The target is NADH dehydrogenase [ubiquinone] 1 alpha subcomplex subunit 2.

Target sequence: MAAAAVVRGIGSNLSKNLREIRLHLCQISAASQGTRDFIEQHYVTLKKANPQFPILIRECSGVQPVLWARYGFGKEHSVSLDNMSAEQVAKALETVVNAKP

Starting nanobody sequence: EVQLVESGGGVVQPGRSLRLSCAASGFDFVFYYMHWVRQAPGKGLEWIGNIFSADLINYNPSLKSLVTISRDDSTNTLYLQMNSLRAEDTAIYYCARNGFFSSSTKVEEFASWGKGTLVTVSS

A model of the two together, with the target as the first chain:
């Protein structure tokens, strides 16, 4: 399934259970390529559908890609995106959006 | 506290199939890579595979044709389906979880382990 279809399925629902997401990644590493591709291809779609929802992007040399999810009551979780394709990153995001910690 | 409890082991004949379960509690199951590992008599630990979601499953290449890993996040349960079992598949089978922030497949880095379930393949 293409990442675009997953992103369409999420739609405006980023804030369903989440307060914030953060994407940490390396600007050049192969391990972060799918995360970079996901951002380049789908960030604007997600932001347009969720204009008030914080999506923070943090690039650093040598870091592994990680999706951070902040929920209510101070709960945070992280998911490794190491060596994922853009489609896999989209599916990891979908998992996190639908989780109810 | 984190608890992982394997079940479904027993004595099976060669060529048969067996499904193992791992009941998880004490943590938010959906956010963790879950692993299956086995230890044959007199051998070291052998990583079988892991799963984050239905679309994010990794297998030990030597075992990929013999096993299927799945999970049910609504019941906090991890599964291992094993087919065409052979005598060399006799082992204690463990489920395990990574530590915080980890997707490592190195068994020495896993943070939590079940007590294991014994599978004996014997005629």

All structures and effects on binding described here are computed predictions that have not been tested experimentally.

## Design 1: Phe31→Leu

The binder's Phe31, in CDR1 (numbering is sequential along each chain), trades its aromatic ring for a smaller, branched side chain. The starting nanobody cannot be placed reliably on the target, so the ring has no contacts to describe. The substitution is predicted to impair binding. The variant's placement is also uncertain, leaving no structural explanation, and the starting sequence remains the current lead.

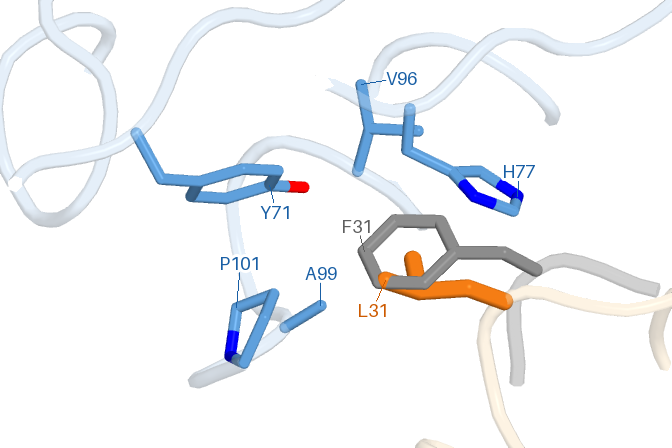
Phe31→Leu near target Tyr71, His77, Val96, Ala99 and Pro101, with the old side chain in gray, the new one in orange and target residues in blue. These views use one predicted model apiece and draw its polar contacts as dashes; the text follows the consensus of the predictions, so the two can differ.

## Design 2: Phe100→Gly

This substitution removes the side chain of Phe100 in the binder's CDR3, whose contacts are likewise undefined. Predicted affinity increases, and this becomes the current lead. The nanobody now adopts a well-defined pose, although Gly100 makes no consistent contact with the target. The ring may have obstructed docking, or glycine may allow a more suitable loop shape.

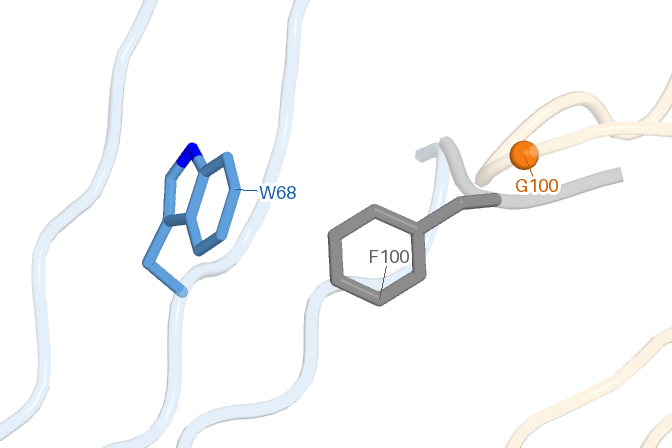
Phe100→Gly beside target Trp68.

## Design 3: Phe31→Ser

In the current lead, the binder's Phe31 nestles among target Tyr71, His77, Ala99 and Pro101. Replacing it with serine is predicted to be very damaging, and the complex loses its defined arrangement. A short, polar side chain probably leaves this largely aromatic and nonpolar pocket unfilled.

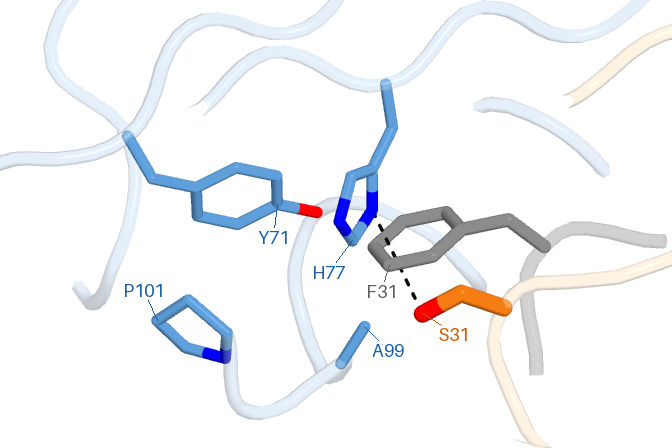
Phe31→Ser among target Tyr71, His77, Ala99 and Pro101.

## Design 4: Asp28→Tyr

Asp28, in the binder's CDR1, forms a salt bridge with target Lys75 and lies against target His77, to which it also hydrogen bonds. With tyrosine here, predicted affinity decreases sharply, and no dependable pose emerges. Tyrosine removes the negative charge and adds a large ring, either of which could be responsible.

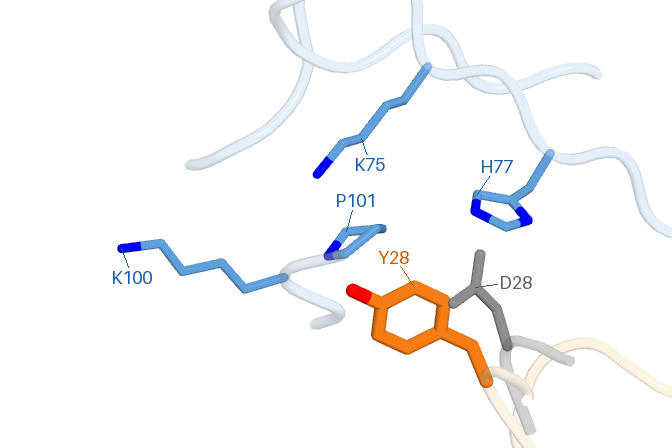
Asp28→Tyr with target Lys75, His77, Lys100 and Pro101.

## Design 5: Phe31→Tyr

Tyrosine adds a hydroxyl to the binder ring that rests against target Tyr71, His77, Ala99 and Pro101. This is predicted to impair binding severely, and the nanobody can no longer be positioned with confidence. Aromatic character alone seems insufficient: the pocket may lack either room or a hydrogen-bonding partner for the hydroxyl.

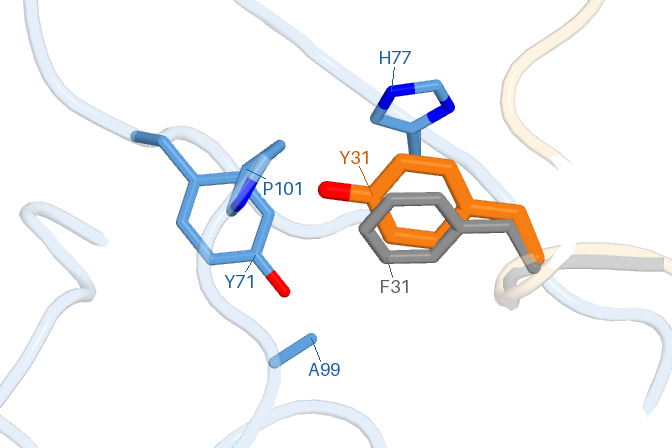
Phe31→Tyr overlaid on the earlier design's pose, with target Tyr71, His77, Ala99 and Pro101.

## Design 6: Asp55→Asn

Asp55, in the binder's CDR2, touches target Lys91 but also sits near the like charge of target Glu94. Asparagine keeps roughly the same shape without the charge. The substitution is predicted to be highly damaging and leaves the docking uncertain. Attraction to the lysine plausibly matters more than any repulsion from the glutamate.

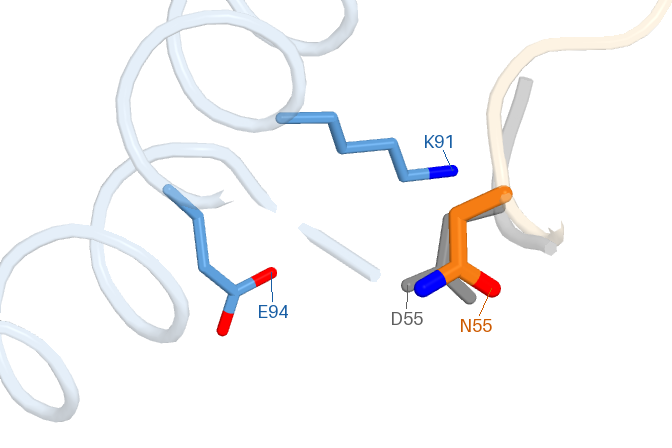
Asp55→Asn near target Lys91 and Glu94.

## Design 7: Tyr33→His

The binder's Tyr33, in CDR1, hydrogen bonds to the backbone of target Ser80. Histidine in its place is predicted to be tolerated, with essentially no change in binding. His33 bonds to the backbone of the same residue, which likely explains why one polar ring can stand in for the other. The current lead keeps tyrosine.

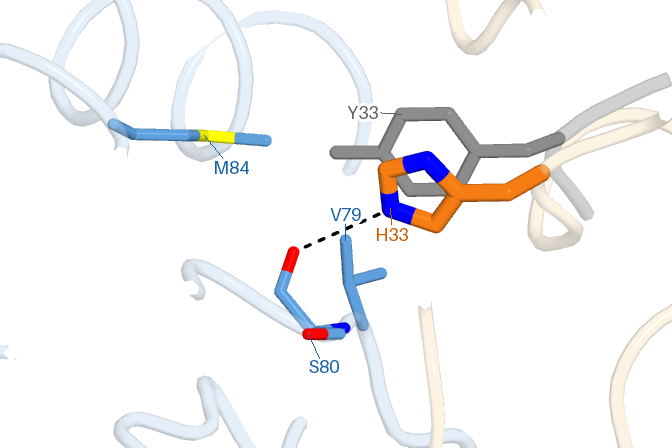
Tyr33→His alongside target Val79, Ser80 and Met84.

## Design 8: Asp28→Ile

Isoleucine puts a branched hydrocarbon where the binder's Asp28 engages target Lys75 and His77. Predicted affinity decreases steeply, and the model gives no trustworthy placement. Isoleucine can form neither the salt bridge nor a side-chain hydrogen bond, and nonpolar surface apparently cannot compensate.

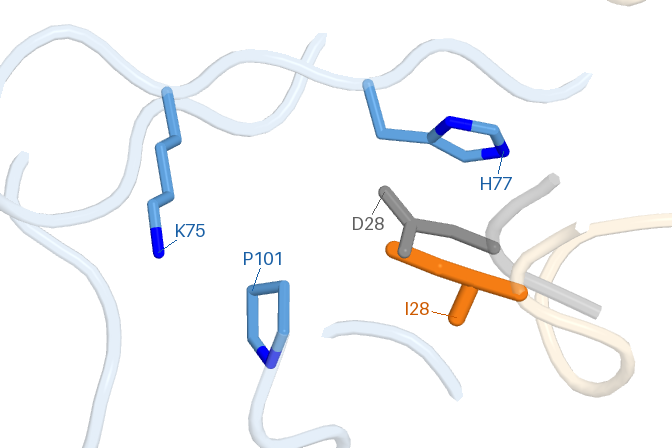
Asp28→Ile with target Lys75, His77 and Pro101.

## Design 9: Asp55→Tyr

The binder's Asp55, lying against target Lys91 and close to target Glu94, becomes a large, neutral aromatic residue. This is predicted to impair binding greatly, with no clear pose remaining. Bulk may contribute, but since the similarly sized asparagine also fares badly, loss of charge is the simpler explanation for both.

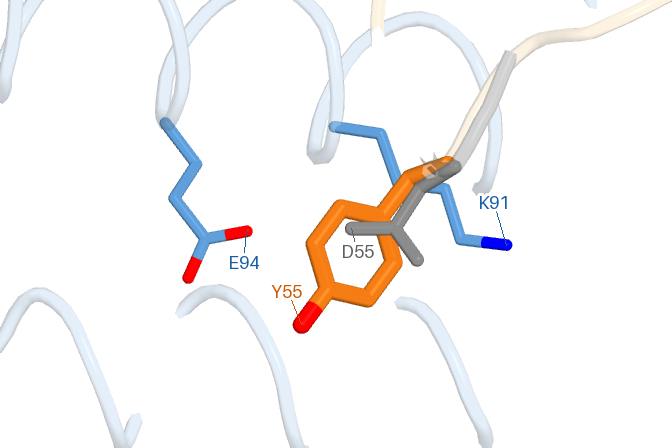
Asp55→Tyr overlaid on the earlier design's pose, near target Lys91 and Glu94.

## Design 10: Asp28→Gln

Glutamine offers a longer, neutral side chain, still able to hydrogen bond, where the binder's Asp28 meets target Lys75 and His77. It is predicted to be very damaging, and the binding geometry is unresolved. Aromatic, aliphatic and polar replacements all do poorly, suggesting a need for the compact carboxylate. All are also larger than aspartate, so charge and size cannot be separated.

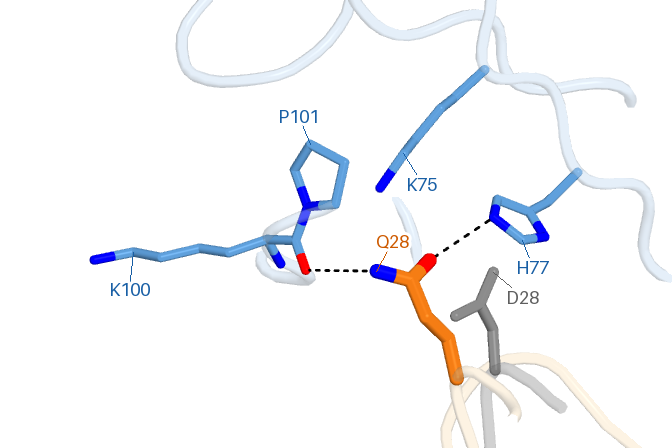
Asp28→Gln near target Lys75, His77, Lys100 and Pro101.

## Design 11: Leu56→Glu

Leu56, in the binder's CDR2, leans on Gln88 and Ala92 of a target helix. With glutamate in its place, predicted affinity decreases, and the new contacts cannot be assigned reliably. A likely cost is partly burying a charge against residues that offer no countercharge.

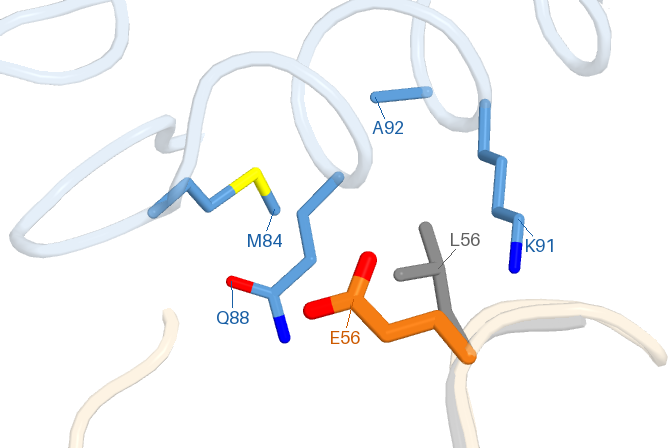
Leu56→Glu overlaid on the earlier design's pose, with target Met84, Gln88, Lys91 and Ala92.

## Design 12: Leu56→Thr

The same binder leucine, in contact with target Gln88 and Ala92, is shortened to threonine. This is predicted to be advantageous, and Thr56 joins Gly100 in the current lead.

Thr56 rests against target Met84 instead. Elsewhere, the binder's Asp55 gains a backbone hydrogen bond to target Gln88 and its Asp28 reaches target Pro101, while its Phe52 loses contact with target Thr95. The smaller side chain seems to let the nanobody settle differently, so the benefit may be spread across the interface.

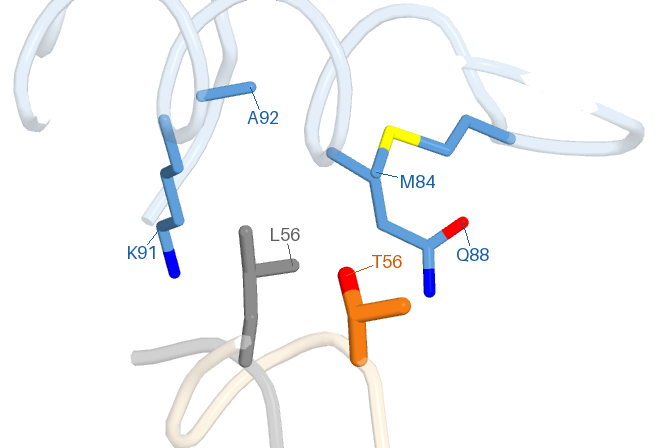
Leu56→Thr among target Met84, Gln88, Lys91 and Ala92.

## Design 13: Phe101→Gly

Phe101, in the binder's CDR3, covers target Val66, Trp68 and Ser78, and its backbone hydrogen bonds to that of target Ser80. Replacing it with glycine is predicted to improve binding greatly. The current lead now carries Thr56, Gly100 and Gly101.

The old contacts give way to hydrogen bonding between the Gly101 backbone and target Ser78, including a main-chain pairing. Ser78 lies in a strand, and glycine's small size and flexibility probably help the loop align with it. Even a side chain with extensive contacts can apparently stand in the way of a better backbone fit.

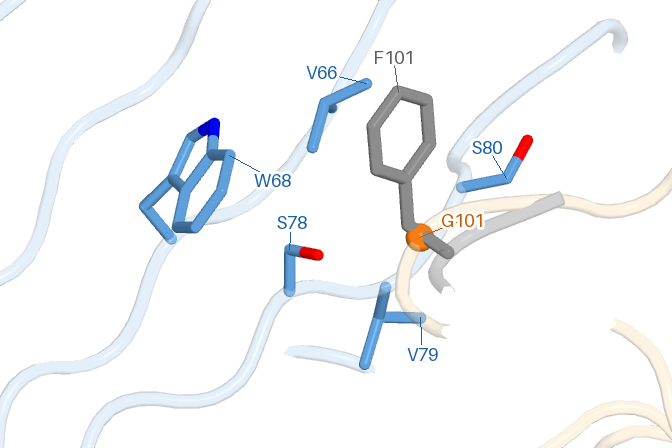
Phe101→Gly with target Val66, Trp68, Ser78, Val79 and Ser80.

## Design 14: Phe31→Ser

Serine is tried again at binder position 31, where phenylalanine now touches target Val96 as well as Tyr71, His77, Ala99 and Pro101. Predicted affinity decreases drastically, and the nanobody has no convincing placement. The changes in CDR2 and CDR3 do not appear to relieve its dependence on filling this pocket.

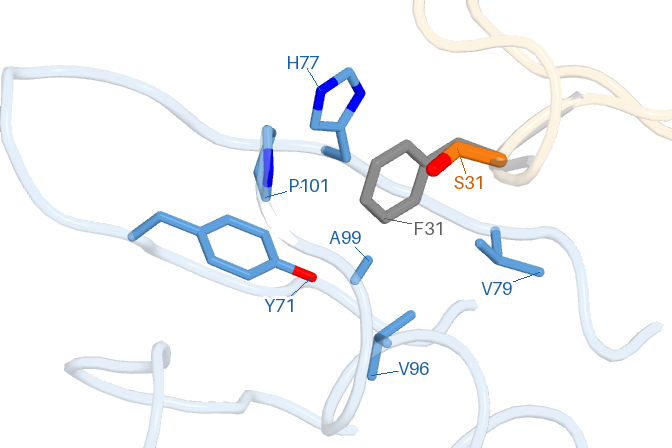
Phe31→Ser overlaid on the earlier design's pose, with target Tyr71, His77, Val96, Ala99 and Pro101.

## Design 15: Phe31→Met

Methionine brings a flexible, nonpolar chain to the same target pocket occupied by the binder's Phe31. The substitution is predicted to be strongly damaging.

Met31 still touches target Tyr71, His77 and Ala99 and adds a backbone hydrogen bond to His77, but it misses Val96 and Pro101. The binder's Tyr32 picks up contact with target His77, while its Asp28 loses its hold on both His77 and Pro101. The rigid phenyl ring probably fills the pocket more completely and helps position the rest of CDR1.

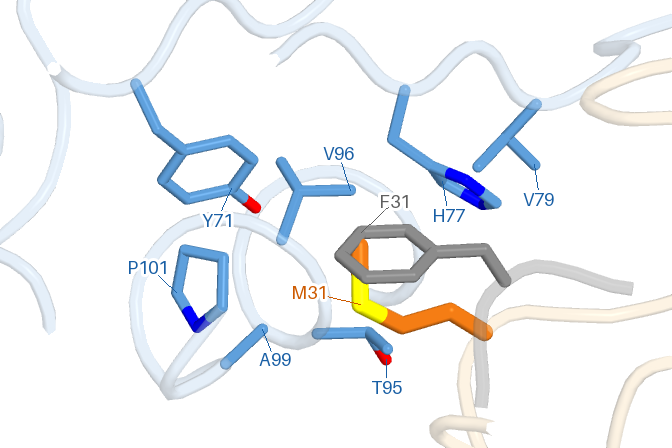
Phe31→Met among target Tyr71, His77, Val96, Ala99 and Pro101.

## Design 16: Ser103→Leu

Ser103, in the binder's CDR3, hydrogen bonds to target Ser80. Changing it to leucine is predicted to impair binding severely. Leu103 touches Ser80 without that bond, and the binder's Gly101 loses its main-chain pairing with target Ser78. The larger side chain likely nudges the loop out of alignment with the strand.

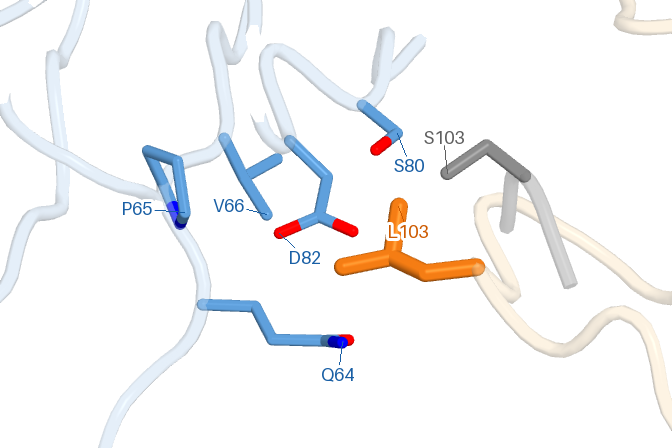
Ser103→Leu near target Gln64, Pro65, Val66, Ser80 and Asp82.

## Design 17: Tyr33→His

In the current lead, the binder's Tyr33 both lies against target Ser80 and hydrogen bonds to its backbone. With histidine, predicted affinity is about unchanged. His33 keeps the bond but loses the packing, while the binder's Phe31 gains contact with target Val79. The hydrogen bond again seems to matter more than the choice of ring, and the substitution is not carried forward.

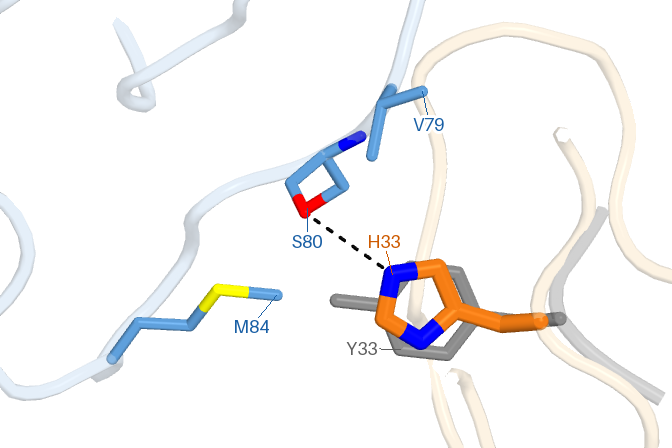
Tyr33→His beside target Val79, Ser80 and Met84.

## Design 18: Ser103→Thr

Threonine keeps the hydroxyl with which the binder's Ser103 bonds to target Ser80 and adds a methyl group. This is predicted to be very damaging. Thr103 hydrogen bonds to target Gln64 instead and merely rests against Ser80, and the main-chain pairing of binder Gly101 with target Ser78 disappears. Leucine disrupts the same pairing, which suggests that this loop arrangement has little room for anything larger than serine.

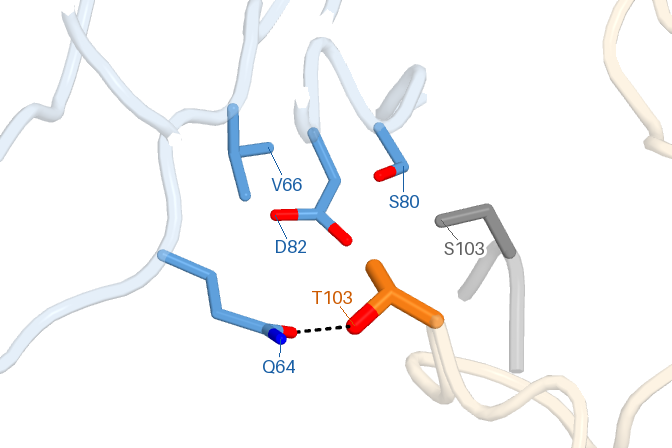
Ser103→Thr with target Gln64, Val66, Ser80 and Asp82.

## What the predictions favor

The best of the series is design 13, which carries Leu56→Thr + Phe100→Gly + Phe101→Gly and is predicted to bind far better than the starting nanobody, with a confidently modeled interface.

Final sequence: EVQLVESGGGVVQPGRSLRLSCAASGFDFVFYYMHWVRQAPGKGLEWIGNIFSADTINYNPSLKSLVTISRDDSTNTLYLQMNSLRAEDTAIYYCARNGGGSSSTKVEEFASWGKGTLVTVSS

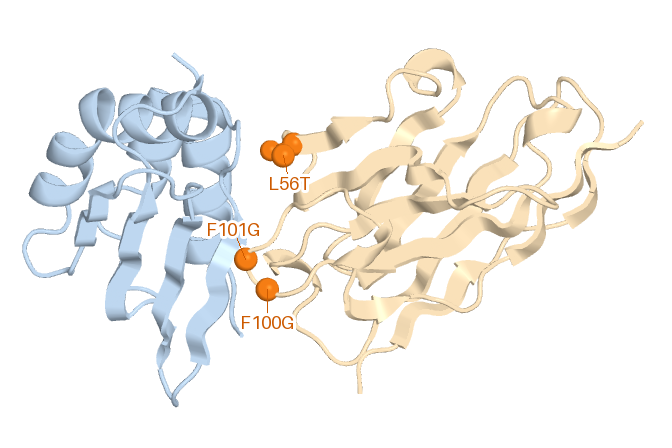
The whole final complex, with the target in pale blue, the binder in pale orange and the side chains that differ from the start as orange spheres.

In CDR1, the predictions favor phenylalanine at position 31, filling the target pocket formed by Tyr71, His77, Val96, Ala99 and Pro101. Leucine, methionine, serine and tyrosine all do worse. Position 28 favors aspartate, which in the final model hydrogen bonds to target His77 and touches Pro101, although its earlier salt bridge to target Lys75 is absent. Position 33 accepts tyrosine or histidine as a partner for the backbone of target Ser80.

In CDR2, they favor aspartate at 55, which in the final model forms a salt bridge with target Lys91 and a backbone hydrogen bond to target Gln88. At 56, a compact threonine against target Met84 is preferred to leucine or glutamate. The binder's Phe52 contacts target Val79 and Ala92, but no substitution tests its importance.

In CDR3, they favor small residues: glycine at 100 and 101, with the backbone of 101 bonding to target Ser78, and serine at 103 bonding to target Ser80. The main changes to avoid, according to these models, are adding bulk at those CDR3 positions, replacing Asp28 or Asp55 with neutral residues, and altering the phenyl ring at position 31.